Student: The target is large ribosomal subunit protein uL30 from the TACK group, possibly one domain of it: MNRKCILAIRIRGEINSPRRVRDTLRMLRMDRNMTATLLDDRPEYKGMLQKAKDYITWGEPNLDMVRLILKKRGRLVGDHPINEDSLSSLGYEDIGALAKALHDGDLEYHKLEGVKPFFRLHPPSKGFKRTIKRPYLSRGELGYRGEAINELAKRMC

The starting design is a 66-residue minibinder: QDPLGRRLAKRRAAMAEEYSHDELFDMIVDNGGIDEFDMTEEELAEYSVADLAFAYVALEQNLAMQ

In silico complex, binder last:
């Protein structure tokens, strides 16, 4: 049974956030605003996303988006872009092959040796279209947004 | 319902009213925003005043969380 790939992005953060929320964001490797990570839809991750829902947005990235974020924002430990040598060491012919494995749920991003388990993004070009104080489903930008994550993530890469 | 979020929204609005585009741009660059957000100055320069104010407050919060 294949799990669905999830892209999560931290778009909000305050020093006074509740301790449980800060601990959850740390476990998701999103210690700073404008940080993203690739997860899957396992119940444990869904629970963590719900705990931090007032600070993050998430949804299902398509294959093109997974490829793009890896290419533009993927970093090795040491902060160099993912390269052909590291891909070969991980057993992948190219970025496309790695992206497909992640997108299809065959691979857990945080388990990749020598790869930073998060992406640093910039604030979205052209900004947020709605308030960041409400859920996406209630005319805001927070929480689950399904495939609308693709449009937002593209503007933050 | 979210008083800290309301304070940050007021701060972003105030910054966008008090500072010019170029001033906010310089404030972001001078405080390490290019490295923090892994972007270029050319990309940042294309942001509107409101979006620069958002970016600066986000940068300020990231620095405070260190």

How does it sit?

Tutor: All structures and binding effects here come from calculation, not experiment. From binder helix 3, Glu36 forms salt bridges with target Arg32 and Arg120, while Phe37 rests against target Met34, His122 and Pro123. In the binder's loops, Asp2 and Asp38 pair with target Arg12 and Arg75, and Tyr47 lies along target residues 122 to 125. Helix 5 sets Phe54 against target Met34, Pro123, Phe128 and Ile132, and Asn62 against Asn33. In helix 1, Leu4 meets target Glu14 and Asn16.

Student: That is our template until a candidate beats it. What does A9K do, in helix 1?

Tutor: It is predicted to be neutral, so the template stays. Ala9 only grazes target Lys133, and the longer, charged lysine finds no lasting partner.

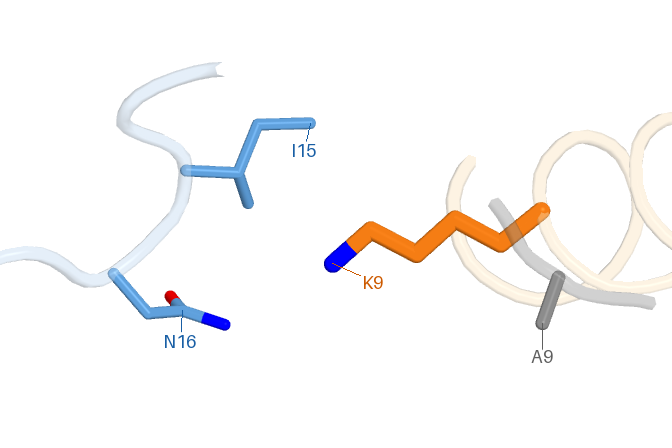
A9K near target Ile15 and Asn16, with the old binder overlaid on the new pose: old side chain gray, new one orange, target residues blue. These views use one predicted model apiece and draw its polar contacts as dashes; only those that persist from model to model count as bonds in the text.

Student: And E36W, in helix 3?

Tutor: The calculation strongly disfavors it. Glu36 pairs with target Arg32 and Arg120, whereas the tryptophan candidate cannot be placed reliably. A bulky, uncharged ring is probably a poor substitute for a carboxylate beside arginines.

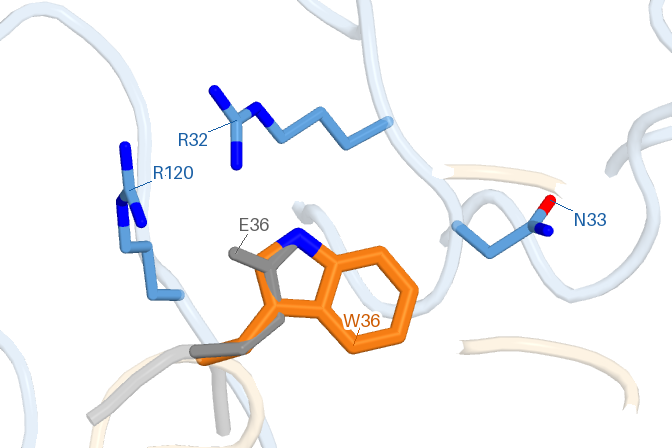
E36W overlaid on the earlier pose, with target Arg32, Asn33 and Arg120.

Student: What about R12K, in the binder's helix 1?

Tutor: It is predicted to be deleterious. Arginine and lysine are both positive, and both just brush target Ile132, so the contacts leave this unexplained.

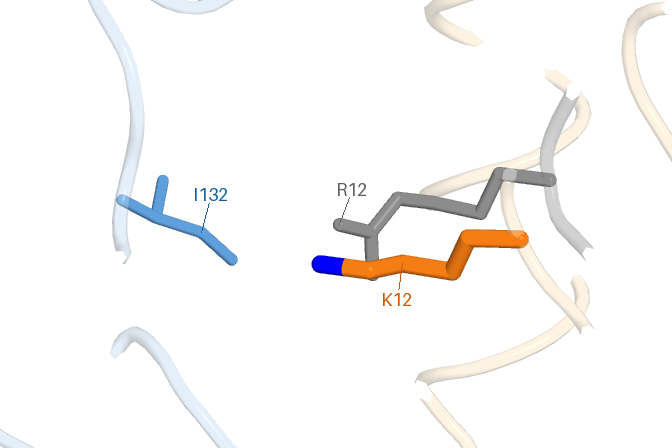
R12K beside target Ile132.

Student: How does Q61E fare, in helix 5?

Tutor: This edit is disfavored by the calculation. Gln61 lightly touches target Gly13, Glu14 and Asn33; glutamate leans on Ile15 and hydrogen-bonds to Asn33. Placing a negative charge near target Glu14 may cost more than those contacts return.

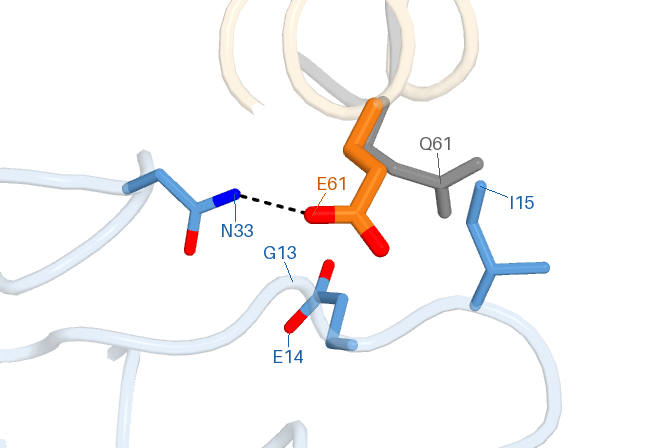
Q61E with target Gly13, Glu14, Ile15 and Asn33.

Student: What happens with F37V, in helix 3?

Tutor: The predicted effect is strongly deleterious. Phe37 covers target Met34, His122 and Pro123, and its backbone hydrogen-bonds to Arg73. With valine, no dependable binding arrangement emerges, perhaps because the short side chain cannot span that patch.

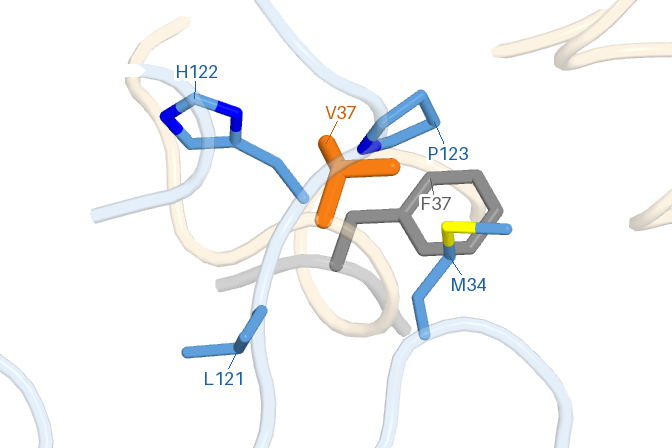
F37V overlaid on the earlier pose, with target Met34, Leu121, His122 and Pro123.

Student: And A53V, in helix 5?

Tutor: It is predicted to be beneficial, and this candidate becomes the template. Neither residue keeps in contact with the target. The larger hydrophobic group might improve the binder's own packing, but that is conjecture.

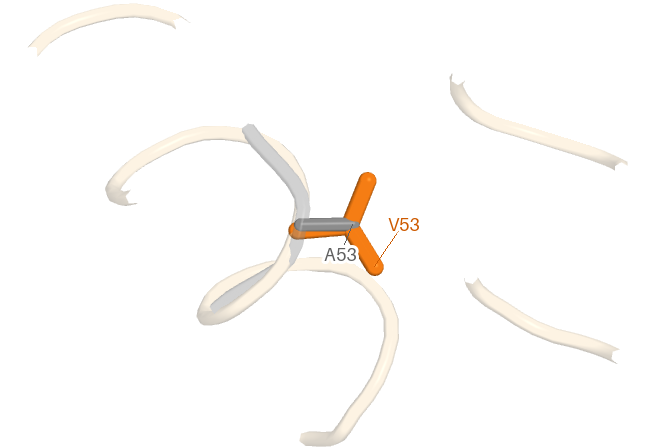
A53V, with no target residue near enough to draw.

Student: What does A9Y do?

Tutor: It comes out neutral in the prediction and is not kept. Despite its large ring, tyrosine merely skims target Lys133, as alanine does.

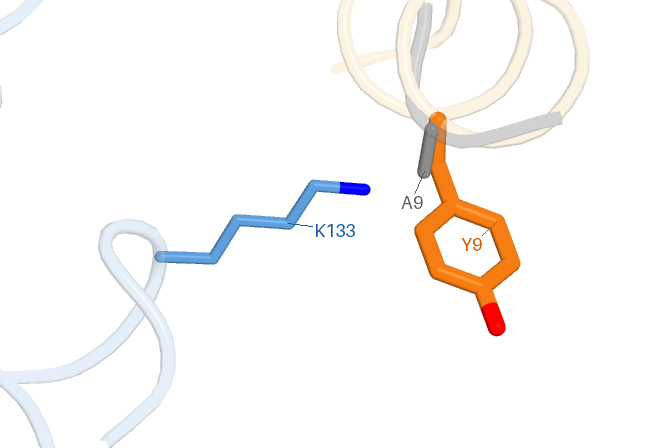
A9Y beside target Lys133.

Student: What about A9Y together with R12Y?

Tutor: The calculation favors the pair, and both enter the template. Tyr9 now lies against target Thr131, Ile132 and Lys133 and hydrogen-bonds to the Ile132 backbone. Binder Asn62 also gains a hydrogen bond to target Asn33. Tyr12, like the arginine it replaces, hardly reaches target Ile132. Since A9Y alone is neutral, Tyr12 may help seat Tyr9, though no candidate tests R12Y alone.

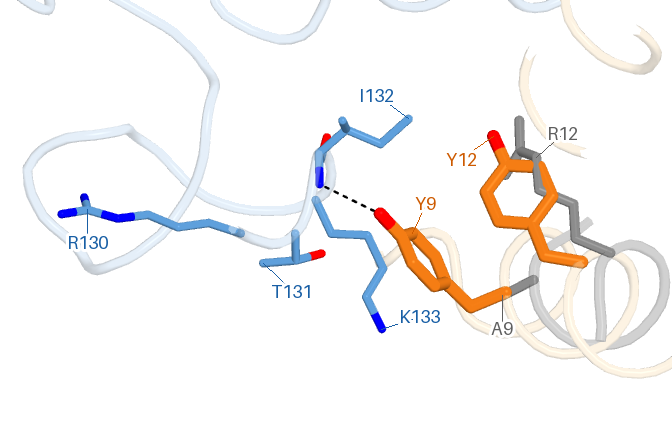
A9Y and R12Y with target Arg130, Thr131, Ile132 and Lys133.

Student: And P3L in helix 1, combined with E36K?

Tutor: Together they are predicted to be strongly deleterious. Pro3 has no stable target contact, while Glu36 pairs with target Arg32; after the edits, the binder's placement is uncertain. Repulsion between lysine and that arginine is plausible, but the two effects cannot be separated.

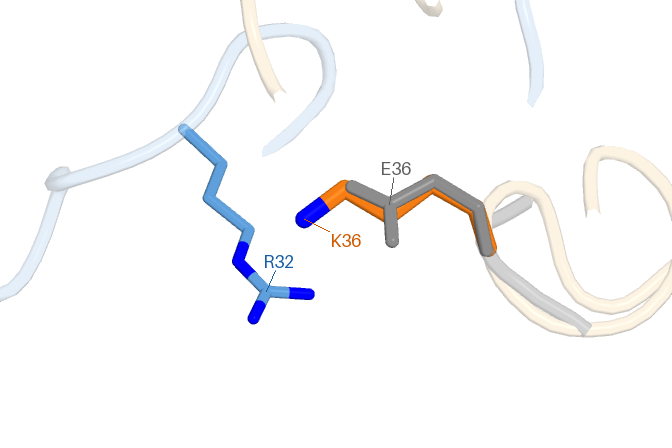
E36K overlaid on the earlier pose, with target Arg32.

Student: How about G5W, in helix 1?

Tutor: It is heavily disfavored by the calculation. Gly5 scarcely meets target Arg12 and Lys133, whereas tryptophan presses against both and Ile132. Meanwhile, binder Tyr9 trades its packing against target Thr131 for a hydrogen bond. The indole may crowd Tyr9, so added contact need not mean improvement.

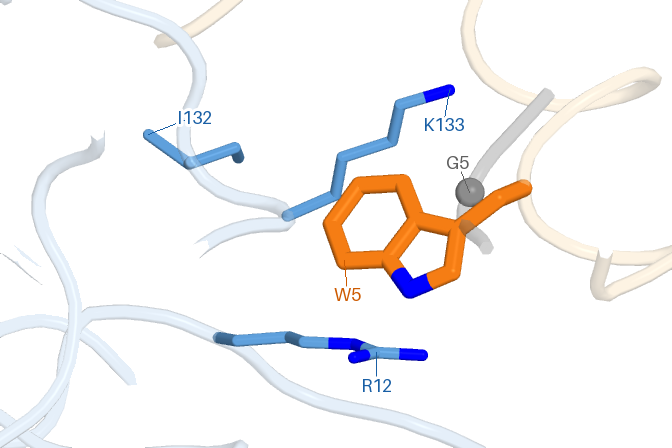
G5W with target Arg12, Ile132 and Lys133.

Student: What does E36M do?

Tutor: A strongly deleterious effect is predicted. Glu36 forms a salt bridge with target Arg32, and the methionine candidate has no trustworthy docked position. Methionine is flexible and of similar length, which points to the missing charge.

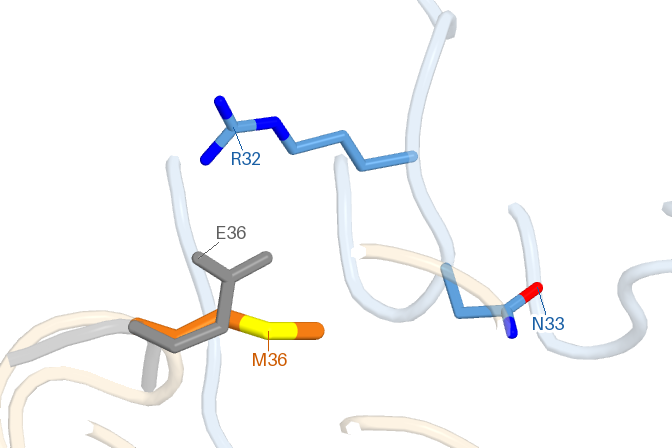
E36M overlaid on the earlier pose, with target Arg32 and Asn33.

Student: And Y9H with Q66G, at the binder's C-terminus?

Tutor: The calculation disfavors this candidate. His9 retains target Lys133 but loses tyrosine's contacts with Thr131 and Ile132, including the backbone hydrogen bond. Position 66 only grazes target Arg32 either way. Elsewhere, binder Glu36 loses packing against target Arg32 but gains a salt bridge to Arg120, and binder Asn62 loses a hydrogen bond to target Asn33. The smaller ring may be responsible, though neither edit is isolated.

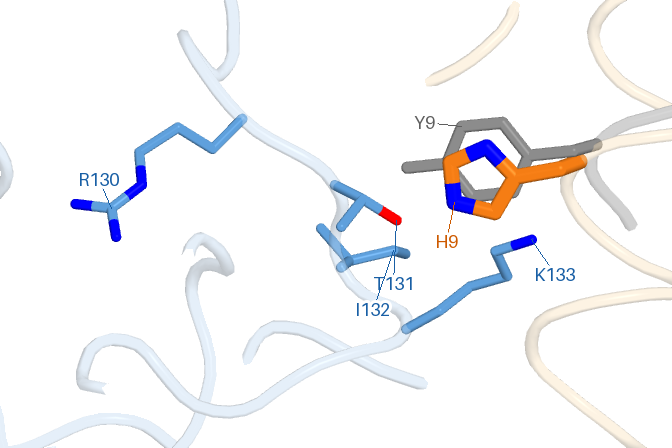
Y9H with target Arg130, Thr131, Ile132 and Lys133.

Student: How does E36L fare?

Tutor: It is predicted to be strongly deleterious. Leucine cannot reproduce glutamate's salt bridge with target Arg32, and the binding geometry becomes unreliable. Every replacement tried here removes the negative charge, the likeliest common cause.

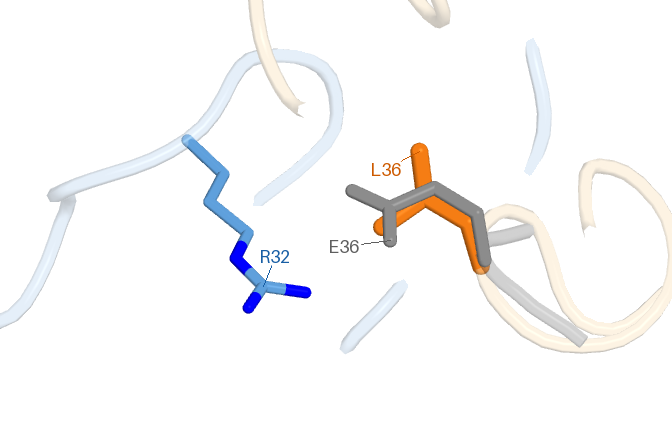
E36L overlaid on the earlier pose, with target Arg32.

Student: What about Q61M with N62D, in helix 5?

Tutor: That combination is sharply disfavored by the calculation. In this template, Gln61 hydrogen-bonds to target Asn33 and the Gly13 backbone, while Asn62 bonds to both the side chain and backbone of Asn33. The candidate cannot be positioned with confidence. Both edits remove side-chain hydrogen-bond donors, a possible cause, but their individual shares are unknown.

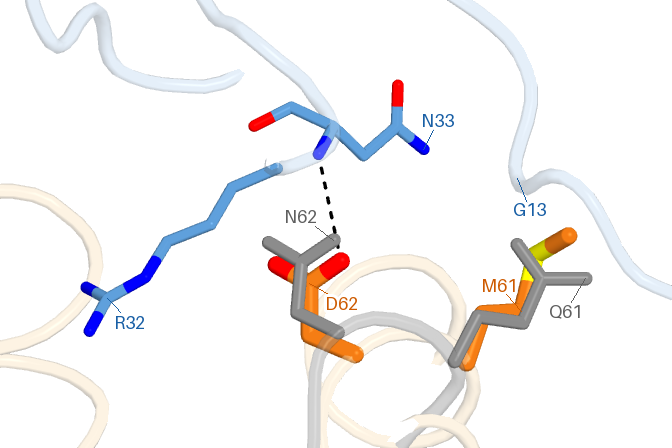
Q61M and N62D with target Gly13, Arg32 and Asn33.

Student: And the loop edit Y47Q?

Tutor: The prediction is strongly deleterious. Tyr47 rests along target Pro123, Pro124 and Ser125, hydrogen-bonding to His122 and the Pro123 backbone. Glutamine offers only a hydrogen bond to the target's Lys126 backbone. Binder Ala58 and Gln61 also lose hydrogen bonds to target Asn33 and Gly13, respectively, suggesting that the ring helps orient the whole binder.

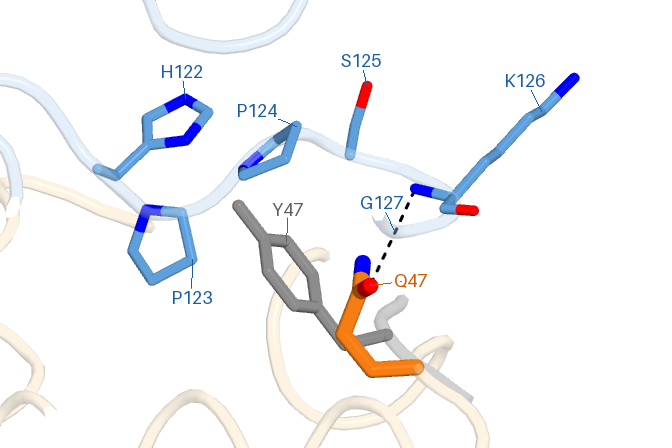
Y47Q with target residues His122 through Gly127.

Student: What does L4M do, in helix 1?

Tutor: It is predicted to be beneficial and joins the template. Leu4, although in contact in the starting design, has no steady partner by this stage. Methionine settles against target Glu14, perhaps because its unbranched chain reaches more easily.

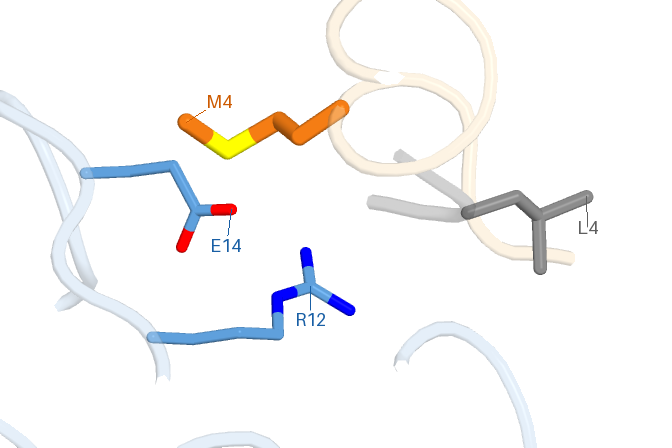
L4M near target Arg12 and Glu14, with the old binder overlaid on the new pose.

Student: Which design is best overall?

Tutor: The one carrying L4M, A9Y, R12Y and A53V. The calculation strongly favors it over the start and models its interface confidently. Its sequence is: QDPMGRRLYKRYAAMAEEYSHDELFDMIVDNGGIDEFDMTEEELAEYSVADLVFAYVALEQNLAMQ

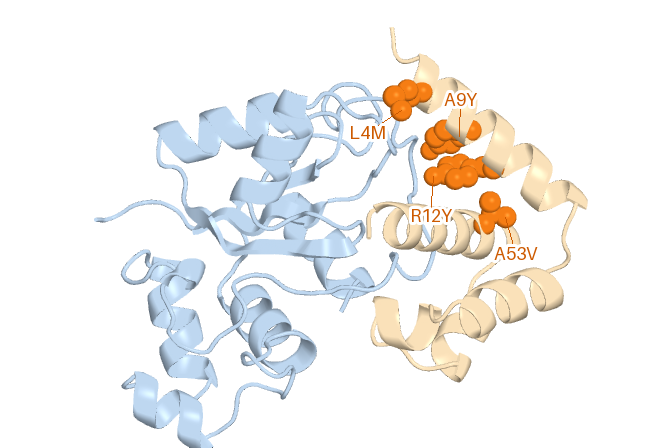
The final complex, with the target pale blue, the binder pale orange and side chains that differ from the start as orange spheres.

Student: So what does this target want from a binder?

Tutor: The predictions favor a negative charge at binder position 36, facing target Arg32, and aromatic rings at 37 and 47, around target His122 and Pro123. They also favor keeping the amides Gln61 and Asn62 beside target Asn33. In helix 1, they prefer tyrosines at 9 and 12 together, with Tyr9 along target Thr131 to Lys133, and methionine at 4 against target Glu14. Val53 is favored without any steady target contact. Binder Asp2, Asp38 and Phe54 remain in the interface, but no edit tests them.

The predictions argue against uncharged or positive residues at 36, smaller side chains replacing the rings at 37 and 47, tryptophan's bulk at 5, lysine at 12 and an acid at 61.